The target is a STAS/SEC14 domain-containing protein from Flavobacteriaceae.

Target sequence: MLTPSIHTTYLKEVLLDFGKIHIYNNFMLAEINEEIVLDMEKCAQIVNISEIYFRHKNFAYITLRRNSYSVDPIIYLEVSHIKNLKAFAIVSSKETDYYNIKIEKHFLQKPLEIFQTVPEAIAWVETIL

Starting nanobody, numbered sequentially along the chain: QVQLVESGGGLVQAGGSLTLSCVASGRTFKYYDMGWFRQAPGKEREFVAAISWSNGSTNYADSVKGRFTISRDDAKNTVYLQMNSLKPEETAVYYCAAIFGMLLDRLRDYPSYWGQGTQVTVSS

Co-folded model of the target and the binder:
């Protein structure tokens, strides 16, 4: 495998009532707050952010799961329709997240993988973008 | 599963009016951009109108501006197309379409959901 020339450029932080999104040149890095239910309304806000910053290019979504939160499963069906979302990465050290990713892969129709660290997730999404 | 079902099509004389409705089922469409497309016999499907969920912004094909009006009623999970001053060349199957989120430009190019269509026939 060729190691791509990776230039990770940080652009800004977007604060939401339920978390924060770090915008990079070709991916979003999300941290969702403790005990949030990530429902349709919240997901629509994240999708809007992606349209502002990635309207004309491919991007990846990376979620750093330091906090415990739940995701409405309908979200996986809807984000699968976003044509320029090319990869979905989970960063977690929690064993339950590693167990549950097999289930998440059945619902999300995008490449989905889980990693111990953010640099590992970034390296992987760069191979897809 | 999400379904979009159009109604309100039919036969109308040139210069007349029709209102199309599109009812969504399977979930609330409150957070979806919605739109209308049409396909005349032997032609490619073309964009007609769209309406955003977040601020009610609308967008129309140039050929229908001032004559057609798109609106939505989220409590009824329904989007409407009011068509006035209809012309014979607007005879087509009209399709409802949707995309999740604030993706109005993408709706024009790549809707995620389609209805099965309703026939509109405008006679001379």
């Amino acid at each position: 495998m060729l190691t791509p020339s990776i230039h990770t450029t940080y652009l800004k932080e977007v604060l939401l009532d339920f978390g924060k999104i770090h915008i990079y040149n070709n991916f979003m890095l999300a941290e969702i707050n403790e005990e949030i239910v990530l429902d349709m309304e919240k997901c629509a806000q994240i999708v809007n952010i992606s349209e502002i910053y990635f309207r004309h290019k491919n991007f990846a979504y990376i979620t750093l799961r330091r906090n415990s939160y739940s995701v409405d499963p309908i979200i996986y069906l809807e984000v699968s329709h976003i044509k320029n979302l090319k990869a979905f990465a989970i960063v977690s050290s929690k064993e339950t997240d590693y167990y549950n990713i097999k289930i998440e892969k059945h619902f999300l129709q995008k490449p989905l993988e889980i990693f111990q660290t953010v640099p590992e997730a970034i390296a992987w999404v760069e191979t897809i973008l | 599963q999400v379904q979009l079902v159009e109604s309100g099509g039919g036969l109308v004389q040139a210069g007349g009016s029709l209102t199309l409705s599109c009812v969504a089922s399977g979930r609330t469409f409150k957070y979806y951009d919605m739109g209308w497309f049409r396909q005349a016999p032997g032609k490619e499907r073309e964009f007609v109108a769209a309406i955003s969920w977040s601020n009610g912004s609308t967008n129309y094909a140039d050929s229908v501006k001032g004559r057609f009006t798109i609106s939505r009623d989220d409590a009824k999970n329904t989007v409407y197309l009011q068509m006035n001053s209809l012309k014979p060349e607007e005879t087509a199957v009209y399709y409802c379409a949707a995309i999740f989120g604030m993706l109005l430009d993408r709706l024009r190019d790549y809707p995620s959901y389609w209805g099965q269509g309703t026939q509109v026939t405008v006679s001379s």

All structures here were computed, and every binding outcome was judged from those models rather than measured.

The first step changed Arg106 to Ala in the nanobody's CDR3, and the variant was predicted to bind about as well as the starting design. The arginine had formed a salt bridge with the target's Glu51 and a hydrogen bond with its Asn84, whereas alanine only grazed Glu51. Those links seemed dispensable, perhaps because the binder's Asp105 also ceased to sit near the like-charged Glu51. The starting design remained the baseline.

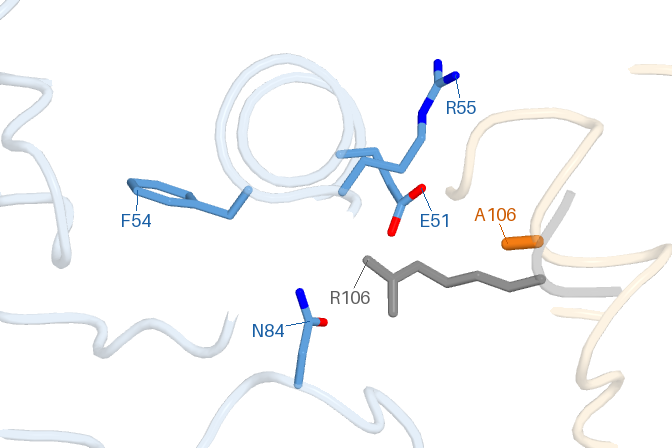
Arg106 to Ala near the target's Glu51, Arg55 and Asn84, with the old side chain in gray, the new one in orange and target residues in blue. Dashes in these pictures mark polar contacts in a single prediction; the text goes by what most predictions agree on, which may be fewer bonds.

The sequence containing Arg106 to Leu was predicted to bind more loosely than the baseline. It could not be placed on the target with confidence, so there were no new contacts to inspect. Since alanine had been tolerated, losing the charge was unlikely to be the whole cause. A branched, greasy side chain may simply have suited this polar spot poorly.

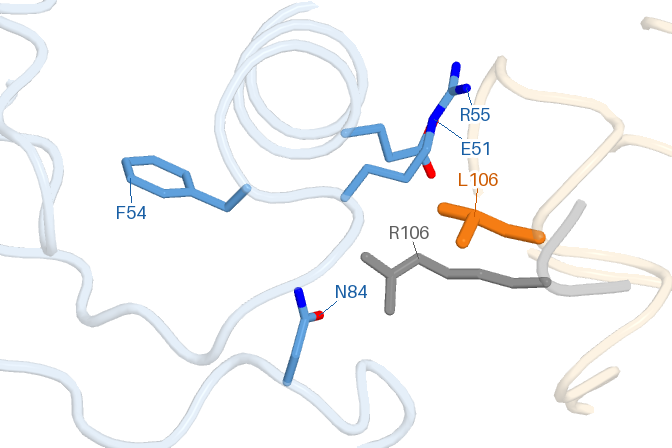
Arg106 to Leu, with the target's Glu51, Phe54, Arg55 and Asn84.

With Met102 to Ser, also in CDR3, the nanobody was expected to bind far better. Methionine had rested against the target's Asn48, while serine only brushed Asn48 and Glu51. The binder's Trp53 now packed against Asn48 and hydrogen-bonded to it, and its Arg106 gained packing on Glu51. A small polar residue probably fitted this polar stretch of helix better and let its neighbors settle. This became the baseline.

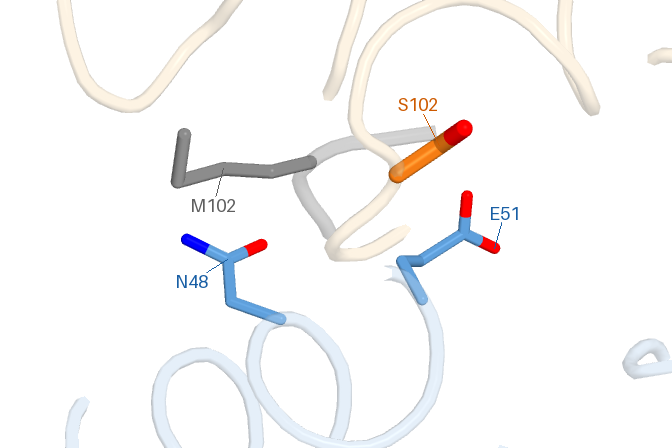
Met102 to Ser beside the target's Asn48 and Glu51.

Tyr32 to Arg, in CDR1, sharply weakened predicted binding. Tyrosine had packed against the target's Met40 and Glu78 and hydrogen-bonded to Glu78, and the variant had no reliable pose. Arginine might look like a natural partner for glutamate, but it presumably could not replace a ring that also covered the hydrophobic methionine.

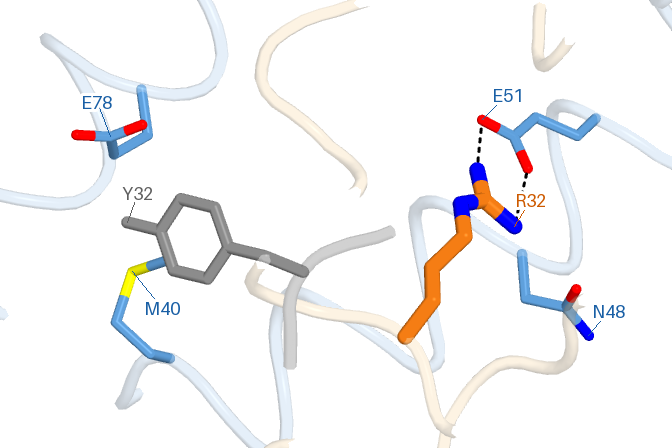
Tyr32 to Arg, with the target's Met40, Asn48, Glu51 and Glu78.

The variant with Ile99 to Leu, in CDR3, was modelled as an improved binder. Isoleucine had made no consistent contact and leucine scarcely reached the target's His81, so the benefit was probably indirect. The binder's Ser102 gained a backbone hydrogen bond to the target's Glu51, and its Leu103 packed against the target's Arg55, although the Trp53 contacts with Asn48 and the Arg106 packing on Glu51 were lost. Moving the side-chain branch away from the backbone may have reseated the loop. The mutation joined the baseline.

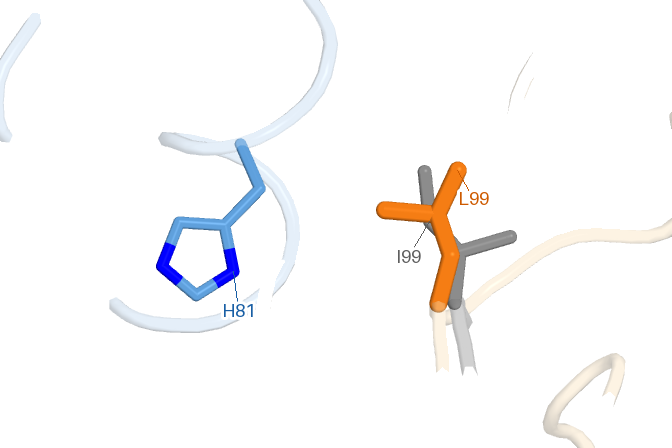
Ile99 to Leu near the target's His81.

The sequence carrying Asn55 to Asp, in the binder's CDR2, was predicted to bind much more loosely. Neither residue made lasting contact with the target, and the only difference elsewhere was an added hydrogen bond from the binder's Arg106 to the target's Asn84. The contacts did not explain the drop.

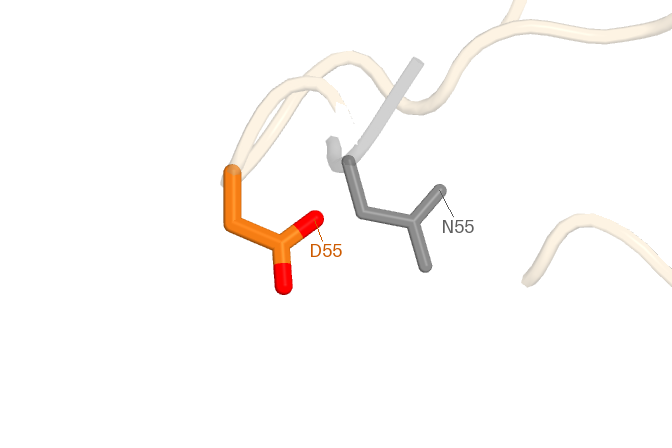
The binder's Asn55 to Asp, with no target residue close enough to be drawn.

When Tyr110 to Ser was made in CDR3, the nanobody was expected to bind far worse. The ring had lain against the target's Lys83, and serine replaced that packing with a hydrogen bond. Elsewhere, the binder's Ser102 lost its hydrogen bonds to Glu51 and its Arg27 came away from Ile74, though Arg106 gained contacts. One polar link appeared to be a poor trade for a broad surface against the lysine.

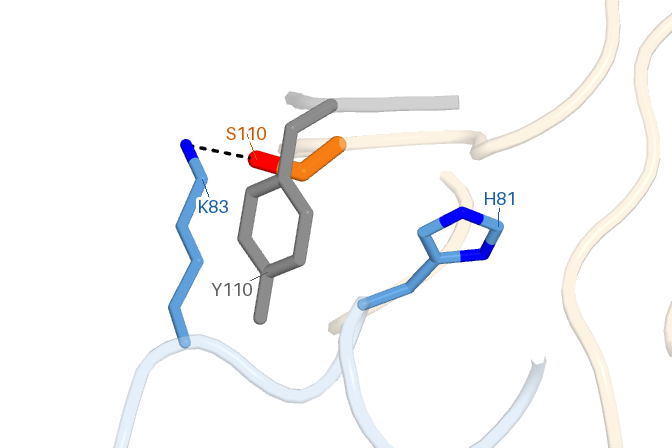
Tyr110 to Ser beside the target's His81 and Lys83.

Tyr110 to Asn also weakened computed binding severely. Asparagine hardly reached the target's Lys83, and a hydrogen bond from the binder's Arg106 to Asn84 did not compensate. Together with the serine result, this suggested that the position needed a large face to lie along the hydrocarbon part of the lysine.

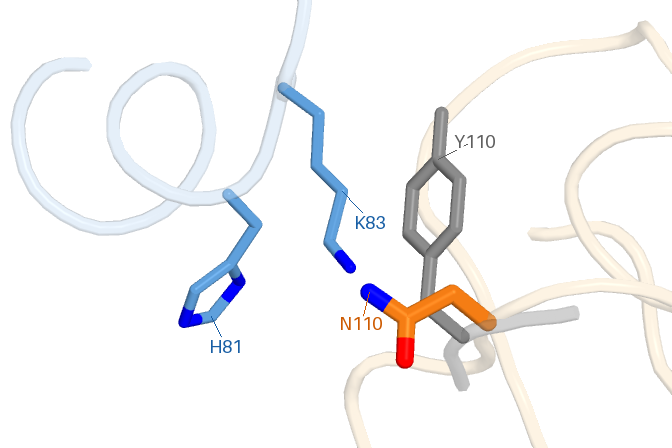
Tyr110 to Asn beside the target's His81 and Lys83.

The next step combined Tyr31 to Asp, Tyr32 to Lys and Leu103 to Phe, and the variant was predicted to be a badly compromised binder. In the baseline, Tyr31 had covered the target's Met40, Glu41 and Ala44, Tyr32 had held Met40 and Glu78, and Leu103 had leaned on Glu51 and Arg55. No trustworthy pose emerged. Removing both CDR1 rings and putting an acid near Glu41 were plausible causes, but this step could not separate the three mutations.

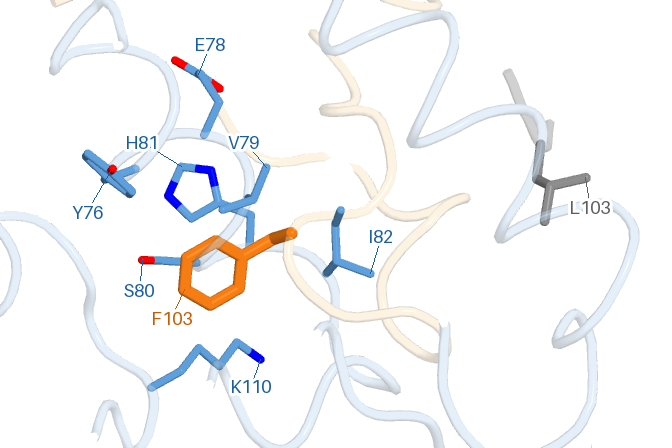
Leu103 to Phe, with the variant laid onto the earlier design's pose and the target's Tyr76, Glu78, His81 and Ile82 among the residues drawn.

The sequence containing Phe100 to Asp, in CDR3, was modelled as binding far more loosely. Phenylalanine had sat against the target's Met40, Cys43, Ala44 and Glu78, and without it the binding pose was uncertain. Aspartate would have stripped the cover from a largely hydrophobic patch and brought a negative charge close to Glu78, either of which could have been costly.

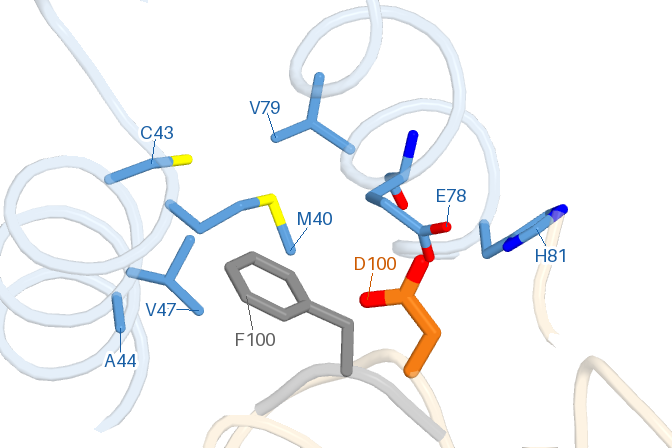
Phe100 to Asp, laid onto the earlier design's pose, near the target's Met40, Cys43, Ala44, Val47 and Glu78.

With Asp33 to Ser, Asp105 to Glu and Tyr110 to Phe made together, the nanobody was expected to bind better. Position 33, in CDR1, made no stable contact before or after. Glu105 kept the salt bridge to the target's Arg55, Phe110 kept the packing on Lys83, and the binder's Arg106 gained a hydrogen bond to Asn84. No single mutation could be credited, but the tyrosine hydroxyl at 110 appeared unnecessary in this combination. All three entered the baseline.

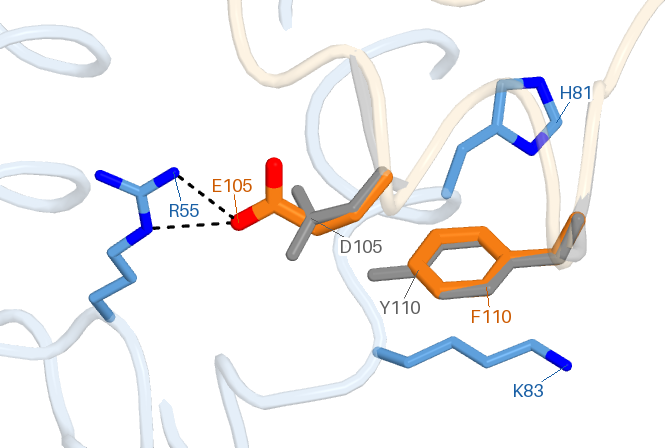
Tyr110 to Phe and Asp105 to Glu, with the target's Arg55, His81 and Lys83.

Tyr31 to Arg weakened predicted binding. Arginine still packed against the target's Glu41 and Ala44 and added a salt bridge to Glu41, but it lost the tyrosine's contact with Met40. Covering that methionine was apparently worth more than the new charge pair.

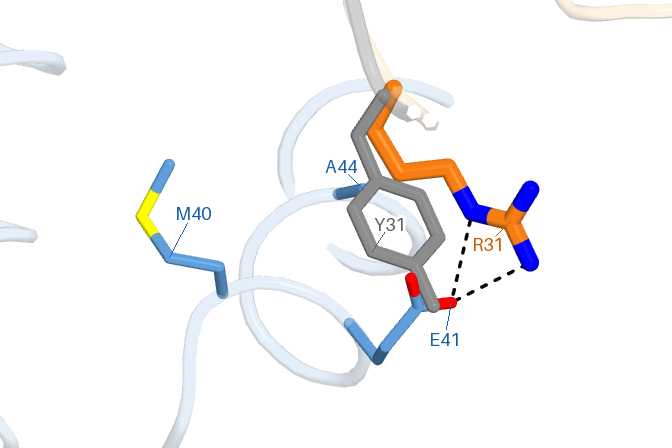
Tyr31 to Arg beside the target's Met40, Glu41 and Ala44.

The variant with Ser102 to Gly behaved as a poorer binder in the prediction. Serine had held the target's Glu51 through both backbone and side-chain hydrogen bonds. Glycine only skimmed Asn48 and Glu51, and a restored salt bridge from the binder's Arg106 to Glu51 did not make up for it. Small size alone seemed insufficient, as glycine lacked the hydroxyl and may have loosened the loop.

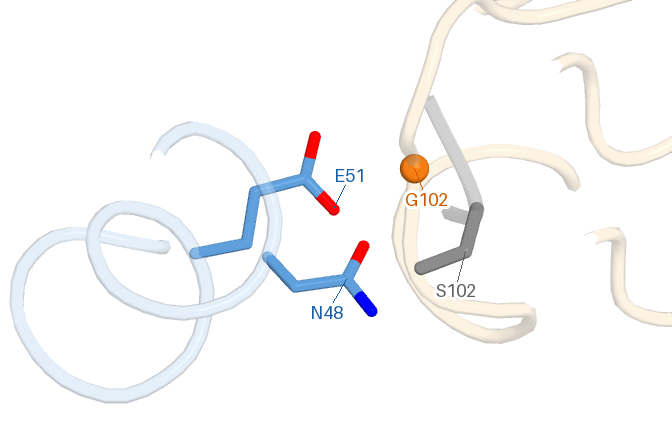
Ser102 to Gly beside the target's Asn48 and Glu51.

The sequence with Tyr113 to Leu, at the end of CDR3, was predicted to bind much less tightly. Tyrosine had hydrogen-bonded to the target's Glu78 and packed against both Glu78 and His81, while leucine kept no regular contact. It probably lacked both the reach and the polar tip that this site needed.

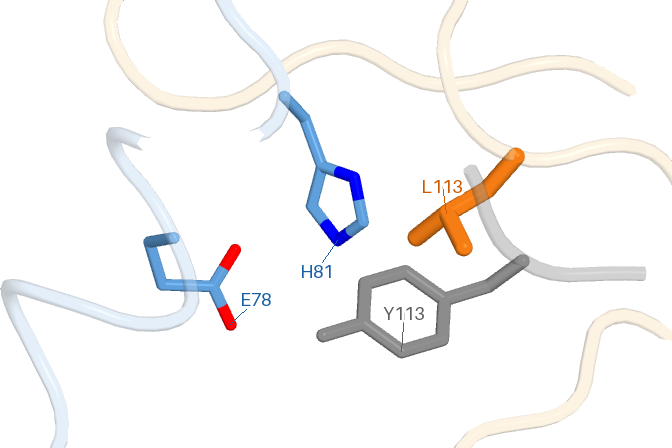
Tyr113 to Leu near the target's Glu78 and His81.

When Tyr32 to Lys was made alone, the nanobody was expected to bind worse. Lysine formed a salt bridge with the target's Glu78, but the tyrosine's packing and hydrogen bond were gone, and the binder's Arg27 lost its own bridge to Glu78. The mutation seemed to exchange one charge pair for another while giving up Met40. As with arginine here, a positive charge did not substitute for the ring.

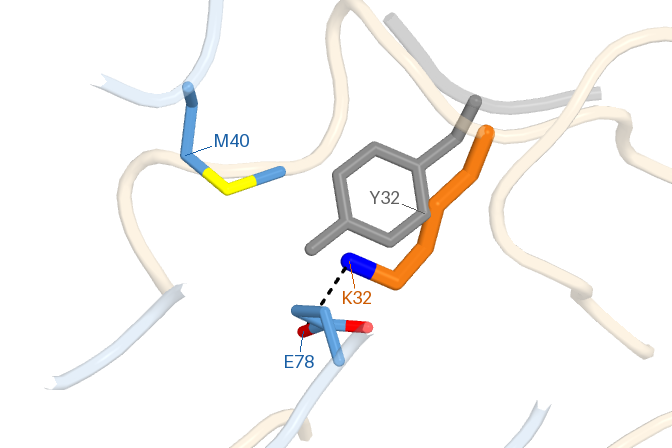
Tyr32 to Lys beside the target's Met40 and Glu78.

The best design overall carried Asp33 to Ser, Ile99 to Leu, Met102 to Ser, Asp105 to Glu and Tyr110 to Phe. It had a confidently modelled interface and was predicted to bind far better than the starting nanobody.

Final sequence: QVQLVESGGGLVQAGGSLTLSCVASGRTFKYYSMGWFRQAPGKEREFVAAISWSNGSTNYADSVKGRFTISRDDAKNTVYLQMNSLKPEETAVYYCAALFGSLLERLRDFPSYWGQGTQVTVSS

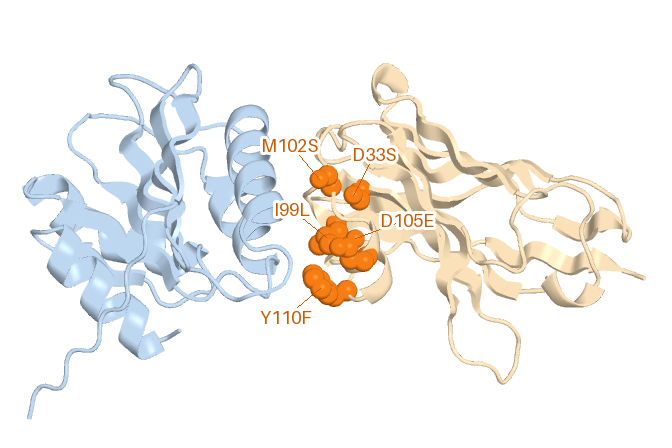
The final complex, with the target in pale blue, the binder in pale orange and side chains that differ from the start as orange spheres.

For this target, the predictions favored aromatic cover on the helical patch around Met40, supplied by the binder's Tyr31, Tyr32 and Phe100. The target's Glu78 was best served by tyrosines at binder positions 32 and 113, which both packed and hydrogen-bonded, alongside a salt bridge from Arg27. Its Lys83 suited an aromatic ring at binder position 110. On the polar side, the preferred design had serine at 102 to engage the target's Glu51, an acid at 105 facing its Arg55, and leucine at 99, which probably helped shape the loop.

The predictions argued against trading the binder's interface rings for charged or smaller side chains, even when a new salt bridge or hydrogen bond appeared. They also disfavored methionine or glycine at binder position 102, leucine at 106 and, for reasons the contacts left open, aspartate at 55.